# Substitutions in a nanobody against restriction endonuclease subunit S

The target, restriction endonuclease subunit S from Methanobrevibacter (possibly a single domain): MKRLSQIADVFSGVRLSRYGDEHGESQVVVHKTYSDNFLKFDCESKTVSDNYLKKFEKYFSKENDIIVHSFDLDKVTKITKKGIIIPSDYIIIRLHENIDSDFMVFLLKSSIFPRELNKLREGSAGKWIKINHMREVKLPIPDYNNQKECGKLLRLLEDKIQLKLKSVENNKKAQKAILDKLVGD

The starting nanobody: EVQLVESGGRLVRTGGSLRLSCAASGFIDDNYARGWFRQAPGKEREVVAAIQWSGNTPWHADFVKGRFTISRDNAKNTVYLQMNSLKPEDTAVYYCAALTAFSRKTGLAEAAYWGQGTQVTVSS

This is the structural model for those sequences.
């Protein structure tokens, strides 16, 4: 069992309401909406004050970052694209070198994560995940080679699942298209 | 998998003109801007021009204003840089990029994707 702070840098996303400027000349791409596909999310473009772009450097996503919604532990995303601003609704988990991101995203999506985190909250009625509790949560971290082997297999299964979901979606679109062609909708 | 491929770089005489193209393969989020950067030997990479993929206003660095024009063709997923009145100081490798952050005031930028570059050489 290791504390999350021993295996990752853990910090909150940026509070964009503090830095927004409709008169600014800078645009940033920002995480907008969690997707049920934890490898994807929707973005939006926002205008910010020009003076703050350098301050945002830490908050630009890096590939293999993991973000967890501060109100909803089920909303866990592995970042596959760099350069996206993560808002303060999310906690950023920037993994250290000997931590496999595919293993970790599945661990954080498992029932283990909320169970271990709840031990630190002592049954608190608050829904907010405090950043200090996130840093102190203890998780079962095997050696790096076992992480890589497990993460690879889990990711292969996830990729197959996504292909099957796409096939279902395509069949439903085909059903709708066939009907629409006949009845003119 | 996204790839940005620049083309059109070559040797030209001072005062000449050249058009660079950057075609993207794969999906790039419409919220990303596109930009041109250049790097001369022994110098830092610098932003030359940028354009939003949706909406309108192009931006050009002061040192190329009036001489270079960025444009886009969304249907071809391609961004262009028209370079006129070329000077020897414009000699550089020119890079295309897809940008997740950009300041029109300072030219500071964050890129998600980079092209491999195309050489532009301006002879006296």
């Amino acid at each position: 069992m290791k504390r999350l702070s021993q295996i990752a840098d853990v910090f909150s996303g940026v509070r964009l309401s503090r830095y927004g400027d409709e008169h600014g000349e800078s645009q940033v791409v920002v995480h907008k909406t969690y997707s049920d596909n934890f490898l994807k999310f929707d973005c939006e473009s926002k205008t910010v004050s020009d003076n703050y772009l350098k301050k945002f450097e830490k908050y630009f996503s890096k590939e293999n970052d993991i973000i967890v919604h501060s109100f909803d532990l089920d909303k866990v995303t592995k970042i596959t694209k760099k350069g996206i601003i993560i808002p303060s609704d999310y906690i950023i988990i920037r993994l250290h070198e000997n931590i496999d991101s595919d293993f970790m995203v599945f661990l954080l999506k498992s029932s283990i994560f909320p169970r271990e985190l709840n031990k630190l909250r002592e049954g608190s009625a608050g829904k907010w995940i405090k950043i200090n509790h996130m840093r102190e949560v203890k998780l079962p971290i095997p050696d790096y080679n076992n992480q890589k082997e497990c993460g690879k297999l889990l990711r292969l299964l996830e990729d197959k699942i996504q292909l099957k979901l796409k096939s279902v979606e395509n069949n439903k679109k085909a059903q709708k298209a066939i009907l629409d062609k006949l009845v003119g909708d | 998998e996204v790839q940005l491929v620049e083309s059109g770089g070559r040797l030209v005489r001072t005062g000449g003109s050249l058009r660079l193209s950057c075609a993207a393969s794969g999906f790039i989020d419409d919220n990303y801007a596109r930009g041109w950067f250049r790097q001369a030997p022994g110098k830092e990479r610098e932003v030359v021009a940028a354009i939003q993929w949706s909406g309108n206003t192009p931006w050009h660095a002061d040192f190329v204003k009036g001489r270079f024009t960025i444009s886009r063709d969304n249907a071809k997923n391609t961004v262009y840089l028209q370079m006129n009145s070329l000077k020897p100081e414009d000699t550089a490798v020119y890079y295309c990029a897809a940008l997740t952050a950009f300041s029109r005031k300072t030219g500071l930028a964050e890129a998600a994707y980079w092209g491999q570059g195309t050489q532009v050489t301006v002879s006296s």

The target site spans strand residues E25–V29 and C43–S45, helical residues D50, L53, K54 and E57, and loop residues F60 and T80–I84. Numbering is sequential along each chain, not by an antibody scheme. Structures and binding changes alike come from computation, with nothing measured in the lab.

Each variant is built on and compared with the parent, the best design so far. Substitutions are always in the nanobody, whose binding loops are CDR1, CDR2 and CDR3.

## F102H + K105R + E110S

Problem: In CDR3, F102 pairs backbones with target Q27, K105 contacts target E25 and D50, and E110 rests on target F60. What does replacing them do?

Solution: The variant ranks worse and is dropped. It has no reliable pose, so contacts cannot explain why.

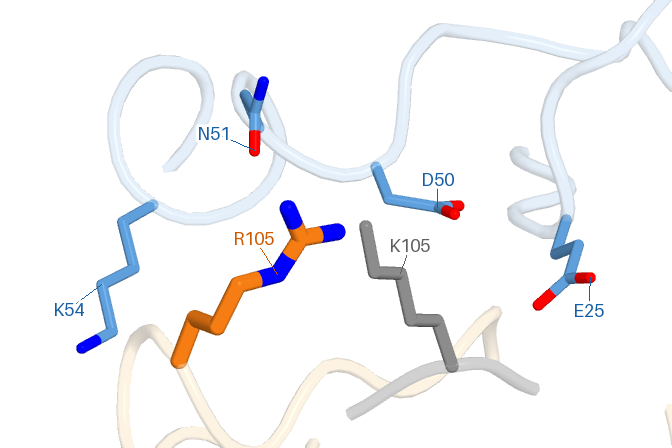
K105R laid onto the parent's pose, with the old side chain gray, the new orange, and target E25, D50, N51 and K54 blue. Here and below, any dashes link polar atoms that lie close in one sampled model; a bond that most other predictions lack is treated as absent in the text.

## N31L + E110I

Problem: N31 in CDR1 lies against target V29, E44 and S45, hydrogen bonding to the S45 backbone. E110 touches target F60. How do hydrophobic replacements fare?

Solution: The ranking is essentially unchanged, and the parent stays. L31 meets target V29, C43 and E44 without the hydrogen bond, while I110 only grazes target L53. New bonds elsewhere, to target K82 and D50, may offset the losses.

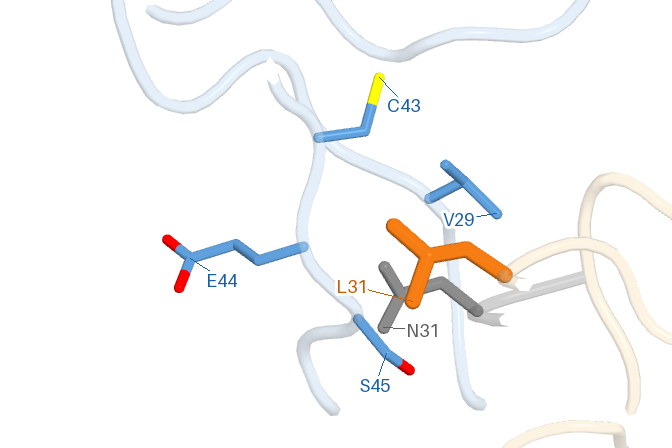
N31L beside target V29, C43, E44 and S45.

## D29I + S103M + L108Y

Problem: D29 in CDR1 brushes target C43. In CDR3, S103 hydrogen bonds to target S26 and L108 leans on target K54. What follows from bulkier side chains?

Solution: They are predicted to impair binding and are discarded. The binder's placement becomes uncertain, leaving the cause open.

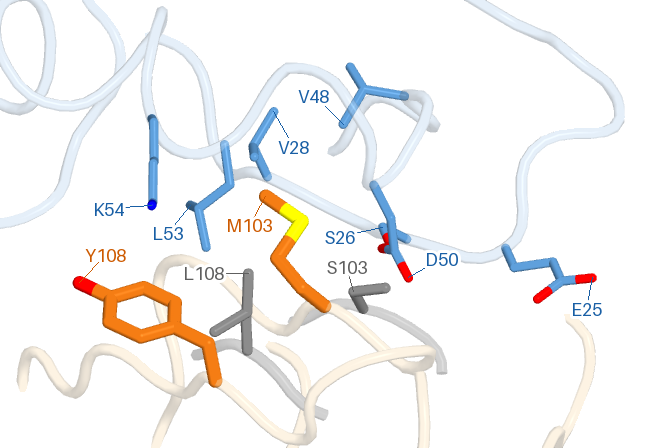
S103M and L108Y near target S26, D50, L53 and K54.

## P58I + T100V

Problem: P58 in CDR2 has no lasting contact. T100 in CDR3 sits against target V29 and G83, hydrogen bonding to both backbones. How does this pair rank?

Solution: It ranks worse, without a dependable pose, so the parent remains. Valine keeps threonine's branching but lacks its hydroxyl, a possible cost, though losing the proline could also matter.

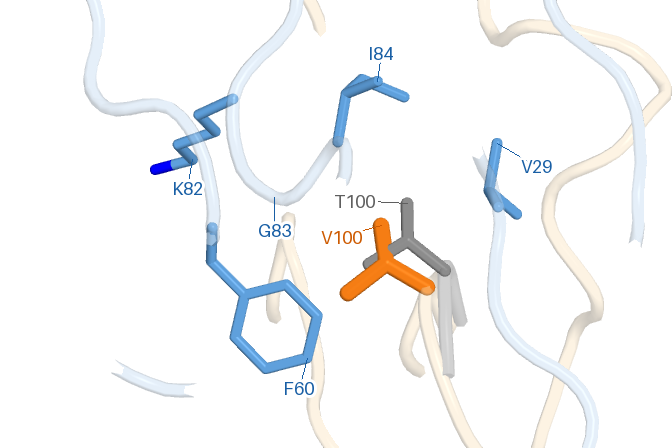
T100V among target V29, F60 and G83.

## N31F + R104Y + Y113M

Problem: N31 bonds to target S45. In CDR3, R104 pairs backbones with target E25 and Y113 skims target K81. How does the interface respond?

Solution: The modelled interface deteriorates, and the variant is set aside. No clear pose emerges to implicate any one substitution.

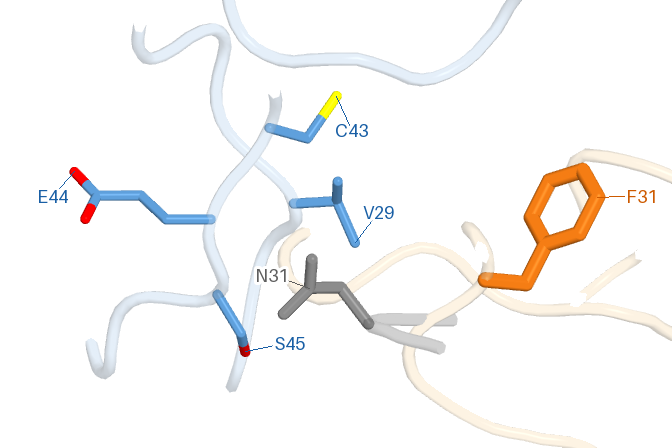
N31F laid onto the parent's pose, by target V29, C43, E44 and S45.

## A101H + S103Y + K105R

Problem: Along CDR3, A101 touches target V28 and F60, S103 bonds to target S26, and K105 meets target E25 and D50. What happens when all three grow?

Solution: Binding is predicted to suffer, and the parent stands. Crowding is plausible, but there is no trustworthy pose to confirm it.

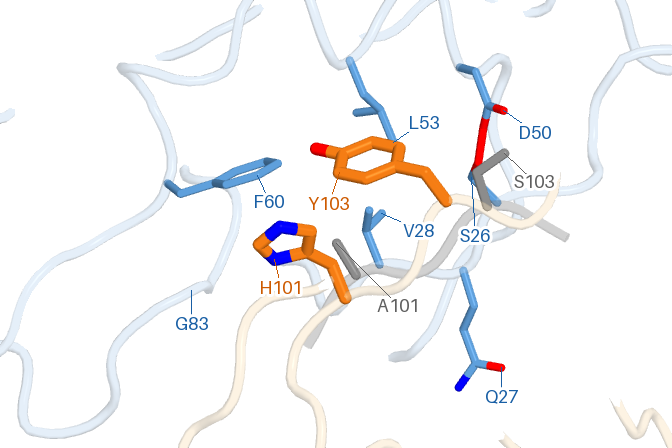
S103Y and A101H near target S26, V28, D50 and F60.

## G26Q + T100A

Problem: G26 in CDR1 has no stable partner, while T100 contacts target V29 and G83. What comes of enlarging one and trimming the other?

Solution: The variant ranks better and becomes the parent. A100 keeps the backbone bond to target V29 and nestles against target F60 and G83. Binder Y32 and S103 gain hydrogen bonds to target K82 and D50, respectively. Since Q26 still has no steady contact, the smaller alanine may be letting the loop settle, though its effect is not isolated.

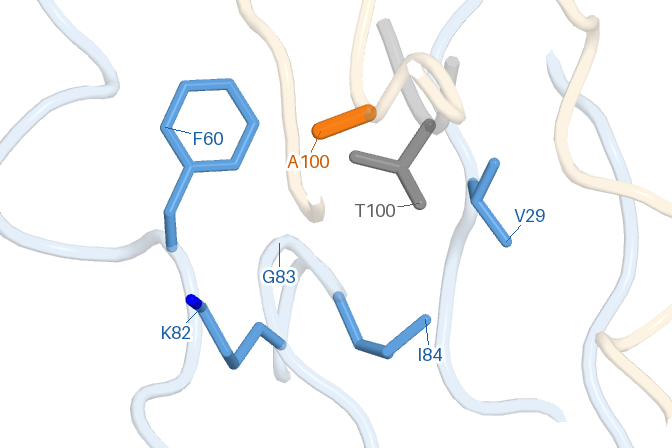
T100A among target V29, F60 and G83.

## N31Y + F102T + A112Y

Problem: N31 now hydrogen bonds to target C43 and S45. In CDR3, the backbones of F102 and A112 bond to target Q27 and K82, respectively. How do these replacements fare?

Solution: They rank far worse and are rejected. Tyrosine may disrupt asparagine's close hydrogen bonding, but without a credible pose this is conjecture.

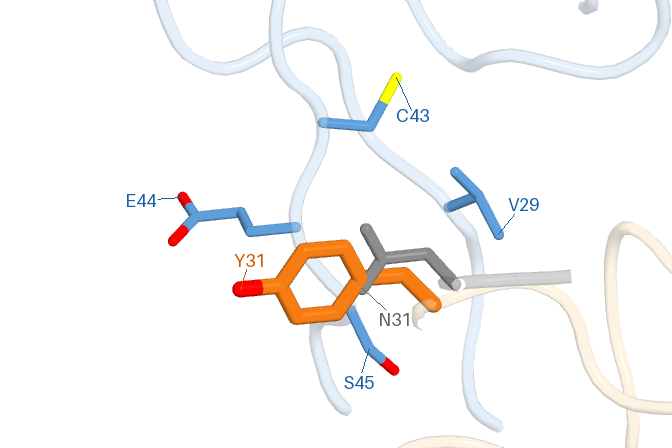
N31Y beside target V29, C43, E44 and S45.

## L108Y + E110W

Problem: L108 has no steady contact in this parent, and E110 lies on target F60. What do two aromatics do?

Solution: They are predicted to impair binding, so the parent is kept. Yet Y108 packs against target L53, K54 and E57, hydrogen bonding to E57, and W110 covers target E57, F60, K82 and G83. Binder A100 loses target F60, perhaps displaced by tryptophan, but the contacts do not clearly explain the result.

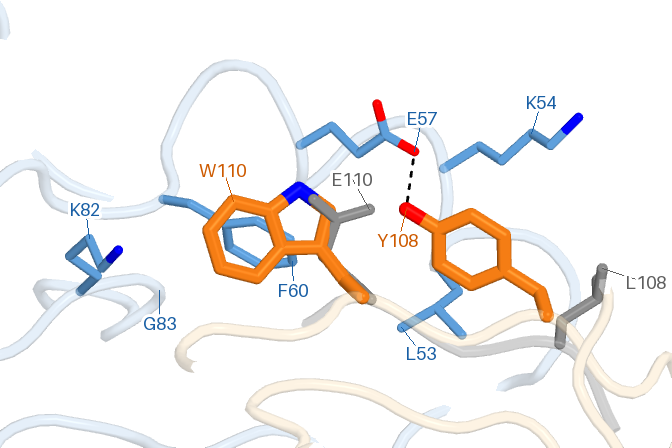
E110W and L108Y against target L53, K54, E57, F60 and K82.

## R104P + L108Y + E110W

Problem: R104 now only grazes target E25, L108 lacks a steady partner, and E110 touches target F60. What if proline accompanies the same aromatics?

Solution: The modelled interface improves, and all three substitutions carry forward. P104 rests on target E25, while the aromatics make much the same contacts as in the previous variant. Only R104P separates the two, so it earns the credit in this background, probably by stiffening CDR3 in a suitable shape.

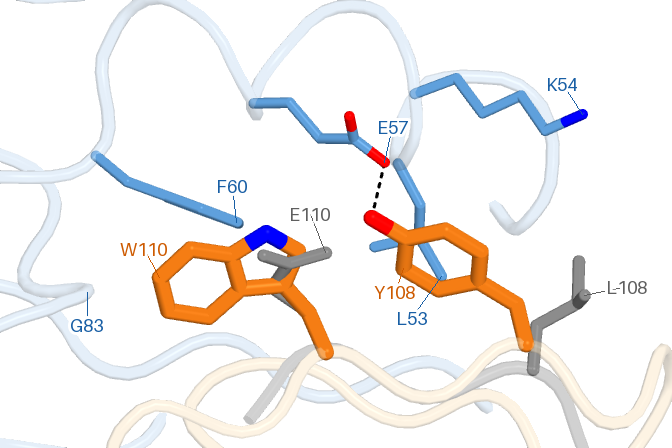
L108Y and E110W against target L53, K54, E57 and F60.

## F27E + W53S + W110V

Problem: F27 in CDR1 and W53 in CDR2 make no persistent contact, whereas W110 covers target E57, F60 and G83. What does removing these rings do?

Solution: It is predicted to improve binding, giving a new parent. S53 hydrogen bonds to target Q27 and S45, V110 retains target E57 and F60, and E27 brushes target K81. Binder A100 regains target F60 but loses its bond to target V29. Smaller residues may allow a closer fit, though none can be credited alone.

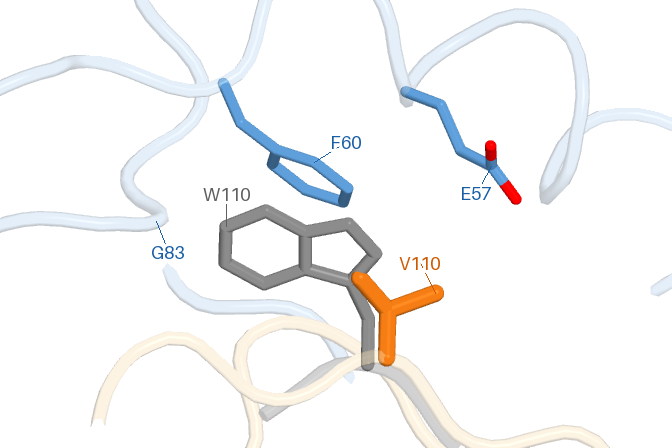
W110V beside target E57, F60 and G83.

## D29M + L99G

Problem: D29 now forms a salt bridge with target K81, and L99 in CDR3 just reaches target V29. How do methionine and glycine compare?

Solution: The variant ranks worse and is dropped. M29 finds no steady partner, and although binder E27 takes over the salt bridge, binder N31 loses its bonds to the backbone of target C43 and S45. G99 still grazes target V29 but may loosen CDR3.

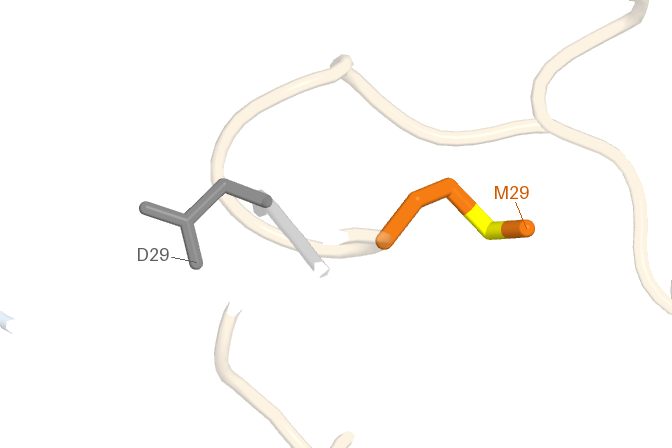
D29M with the old binder laid onto the new pose, and no target residue near enough to draw.

## N31S + K105R + Y108L

Problem: N31 bonds to target Q27, C43 and S45, and K105 skims target E25 and D50. Y108 lies on target L53 and K54 and bonds to target E57. What is the net effect?

Solution: The modelled interface deteriorates, so the parent stays. R105 gains a salt bridge with target D50, but S31 merely packs against target C43 and E44, and L108 keeps only target L53. The lost hydrogen bonds probably outweigh the new charge pair.

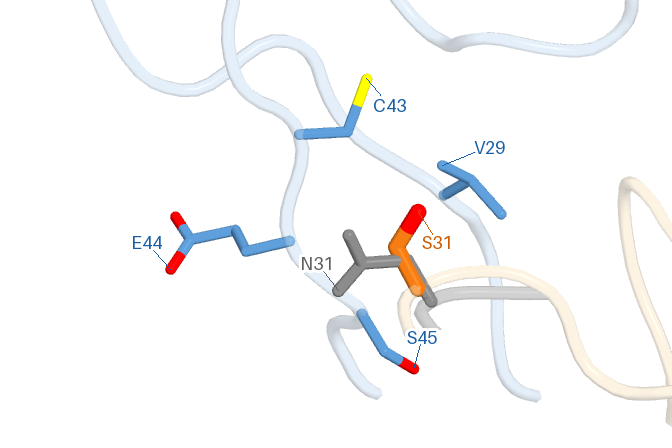
N31S beside target V29, C43, E44 and S45.

## S103M + V110Y

Problem: S103 hydrogen bonds to target D50, and V110 sits on target E57 and F60. How do larger residues rank?

Solution: They rank far worse and are not kept. M103 presses against target D50 and L53 without a hydrogen bond, while Y110 keeps valine's partners. Replacing a hydroxyl with a nonpolar chain beside a carboxylate is a likely cost, though tyrosine's bulk may contribute.

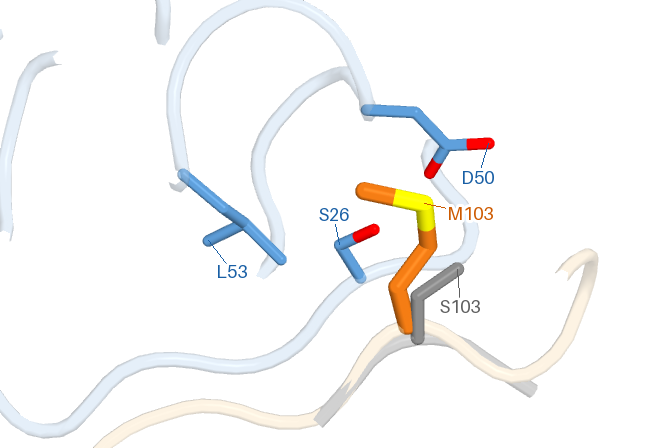
S103M near target S26, D50 and L53.

## Y32M + P104Y + Y113Q

Problem: Y32 in CDR1 touches target V29 and I84, P104 meets target E25, and both Y32 and Y113 bond to the backbone of target K82. What follows from exchanging them?

Solution: Predicted binding is greatly impaired, and the parent remains. M32 touches only target G83, Y104 bonds to target E25 and Q27, and Q113 bonds to target K82 without packing against it. Binder N31 also loses strand contacts. Losing aromatic packing, proline's rigidity or both may be responsible.

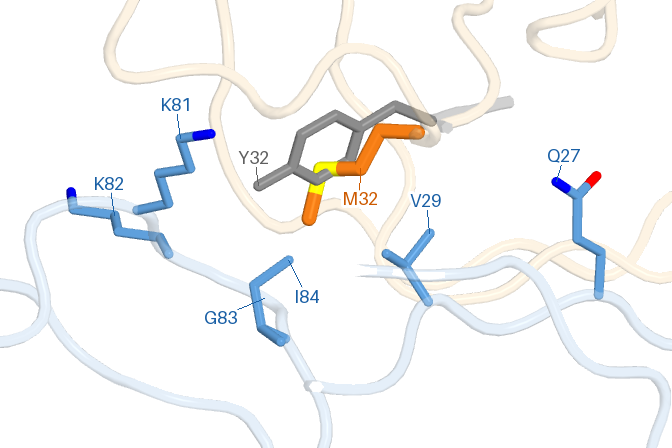
Y32M among target V29, K82, G83 and I84.

## N31S + A100S + V110I

Problem: N31 bonds to the target strands, A100 fits against target F60 and G83, and V110 contacts target E57 and F60. What do these conservative substitutions do?

Solution: The variant ranks worse and is discarded. S100 adds hydrogen bonds to target V29 and G83, but S31 makes none, I110 loses target E57, and binder S103 releases target D50. The losses appear to dominate.

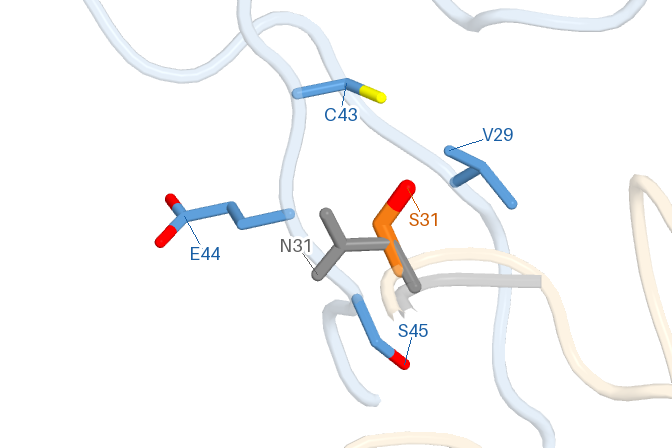
N31S near target V29, C43, E44 and S45.

## S54D + V110L

Problem: S54 in CDR2 has no regular contact, and V110 lies against target E57 and F60. How do aspartate and leucine fare?

Solution: The modelled interface deteriorates sharply, and the parent is retained. D54 finds no steady partner, L110 keeps only target F60, and binder N31 loses its bond to target S45. These modest changes do not explain so large a drop.

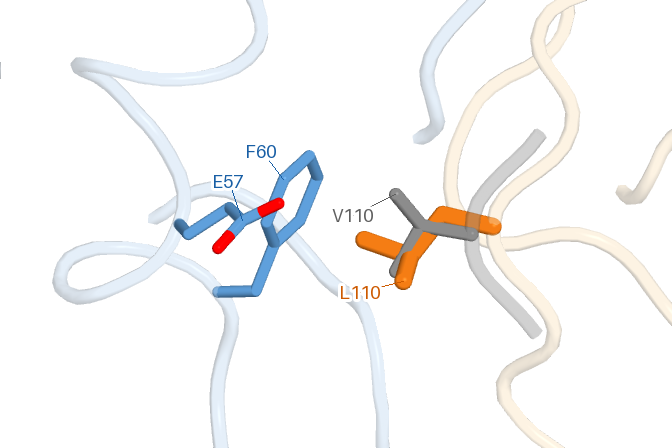
V110L beside target E57 and F60.

## The resulting design

The best design carries G26Q + F27E + W53S + T100A + R104P + L108Y + E110V. It ranks far better than the start, and its interface is predicted with moderate confidence.

Its sequence: EVQLVESGGRLVRTGGSLRLSCAASQEIDDNYARGWFRQAPGKEREVVAAIQSSGNTPWHADFVKGRFTISRDNAKNTVYLQMNSLKPEDTAVYYCAALAAFSPKTGYAVAAYWGQGTQVTVSS

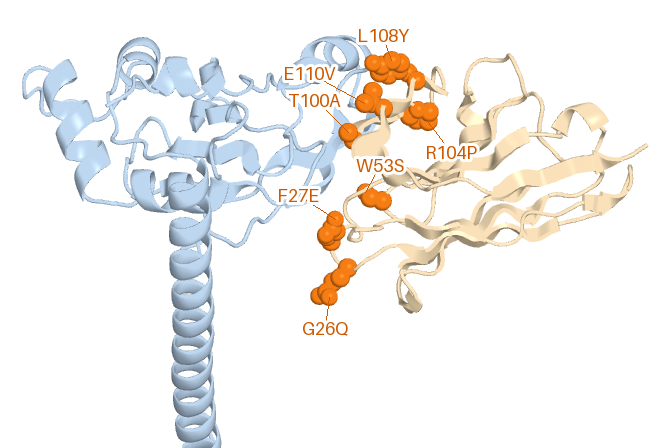
The final complex, with the target pale blue, the binder pale orange and side chains that differ from the start as orange spheres.

## What this target wants

The predictions favor compact polar binder residues where hydrogen bonds are available: N31 and S53 against the target strands, and S103 beside target D50. Around target K81–I84, they favor the binder's acidic D29 and its tyrosines Y32 and Y113.

In CDR3, they favor small A100 and V110 around target F60, Y108 along the target helix, and F102 pairing backbones with target Q27. Proline at binder position 104 has the most direct support, since the other preferences rest on grouped substitutions.

The predictions argue against aromatics at binder position 31, bulk at 103, and trading established hydrogen bonds for extra packing. More contacts alone do not ensure a better rank.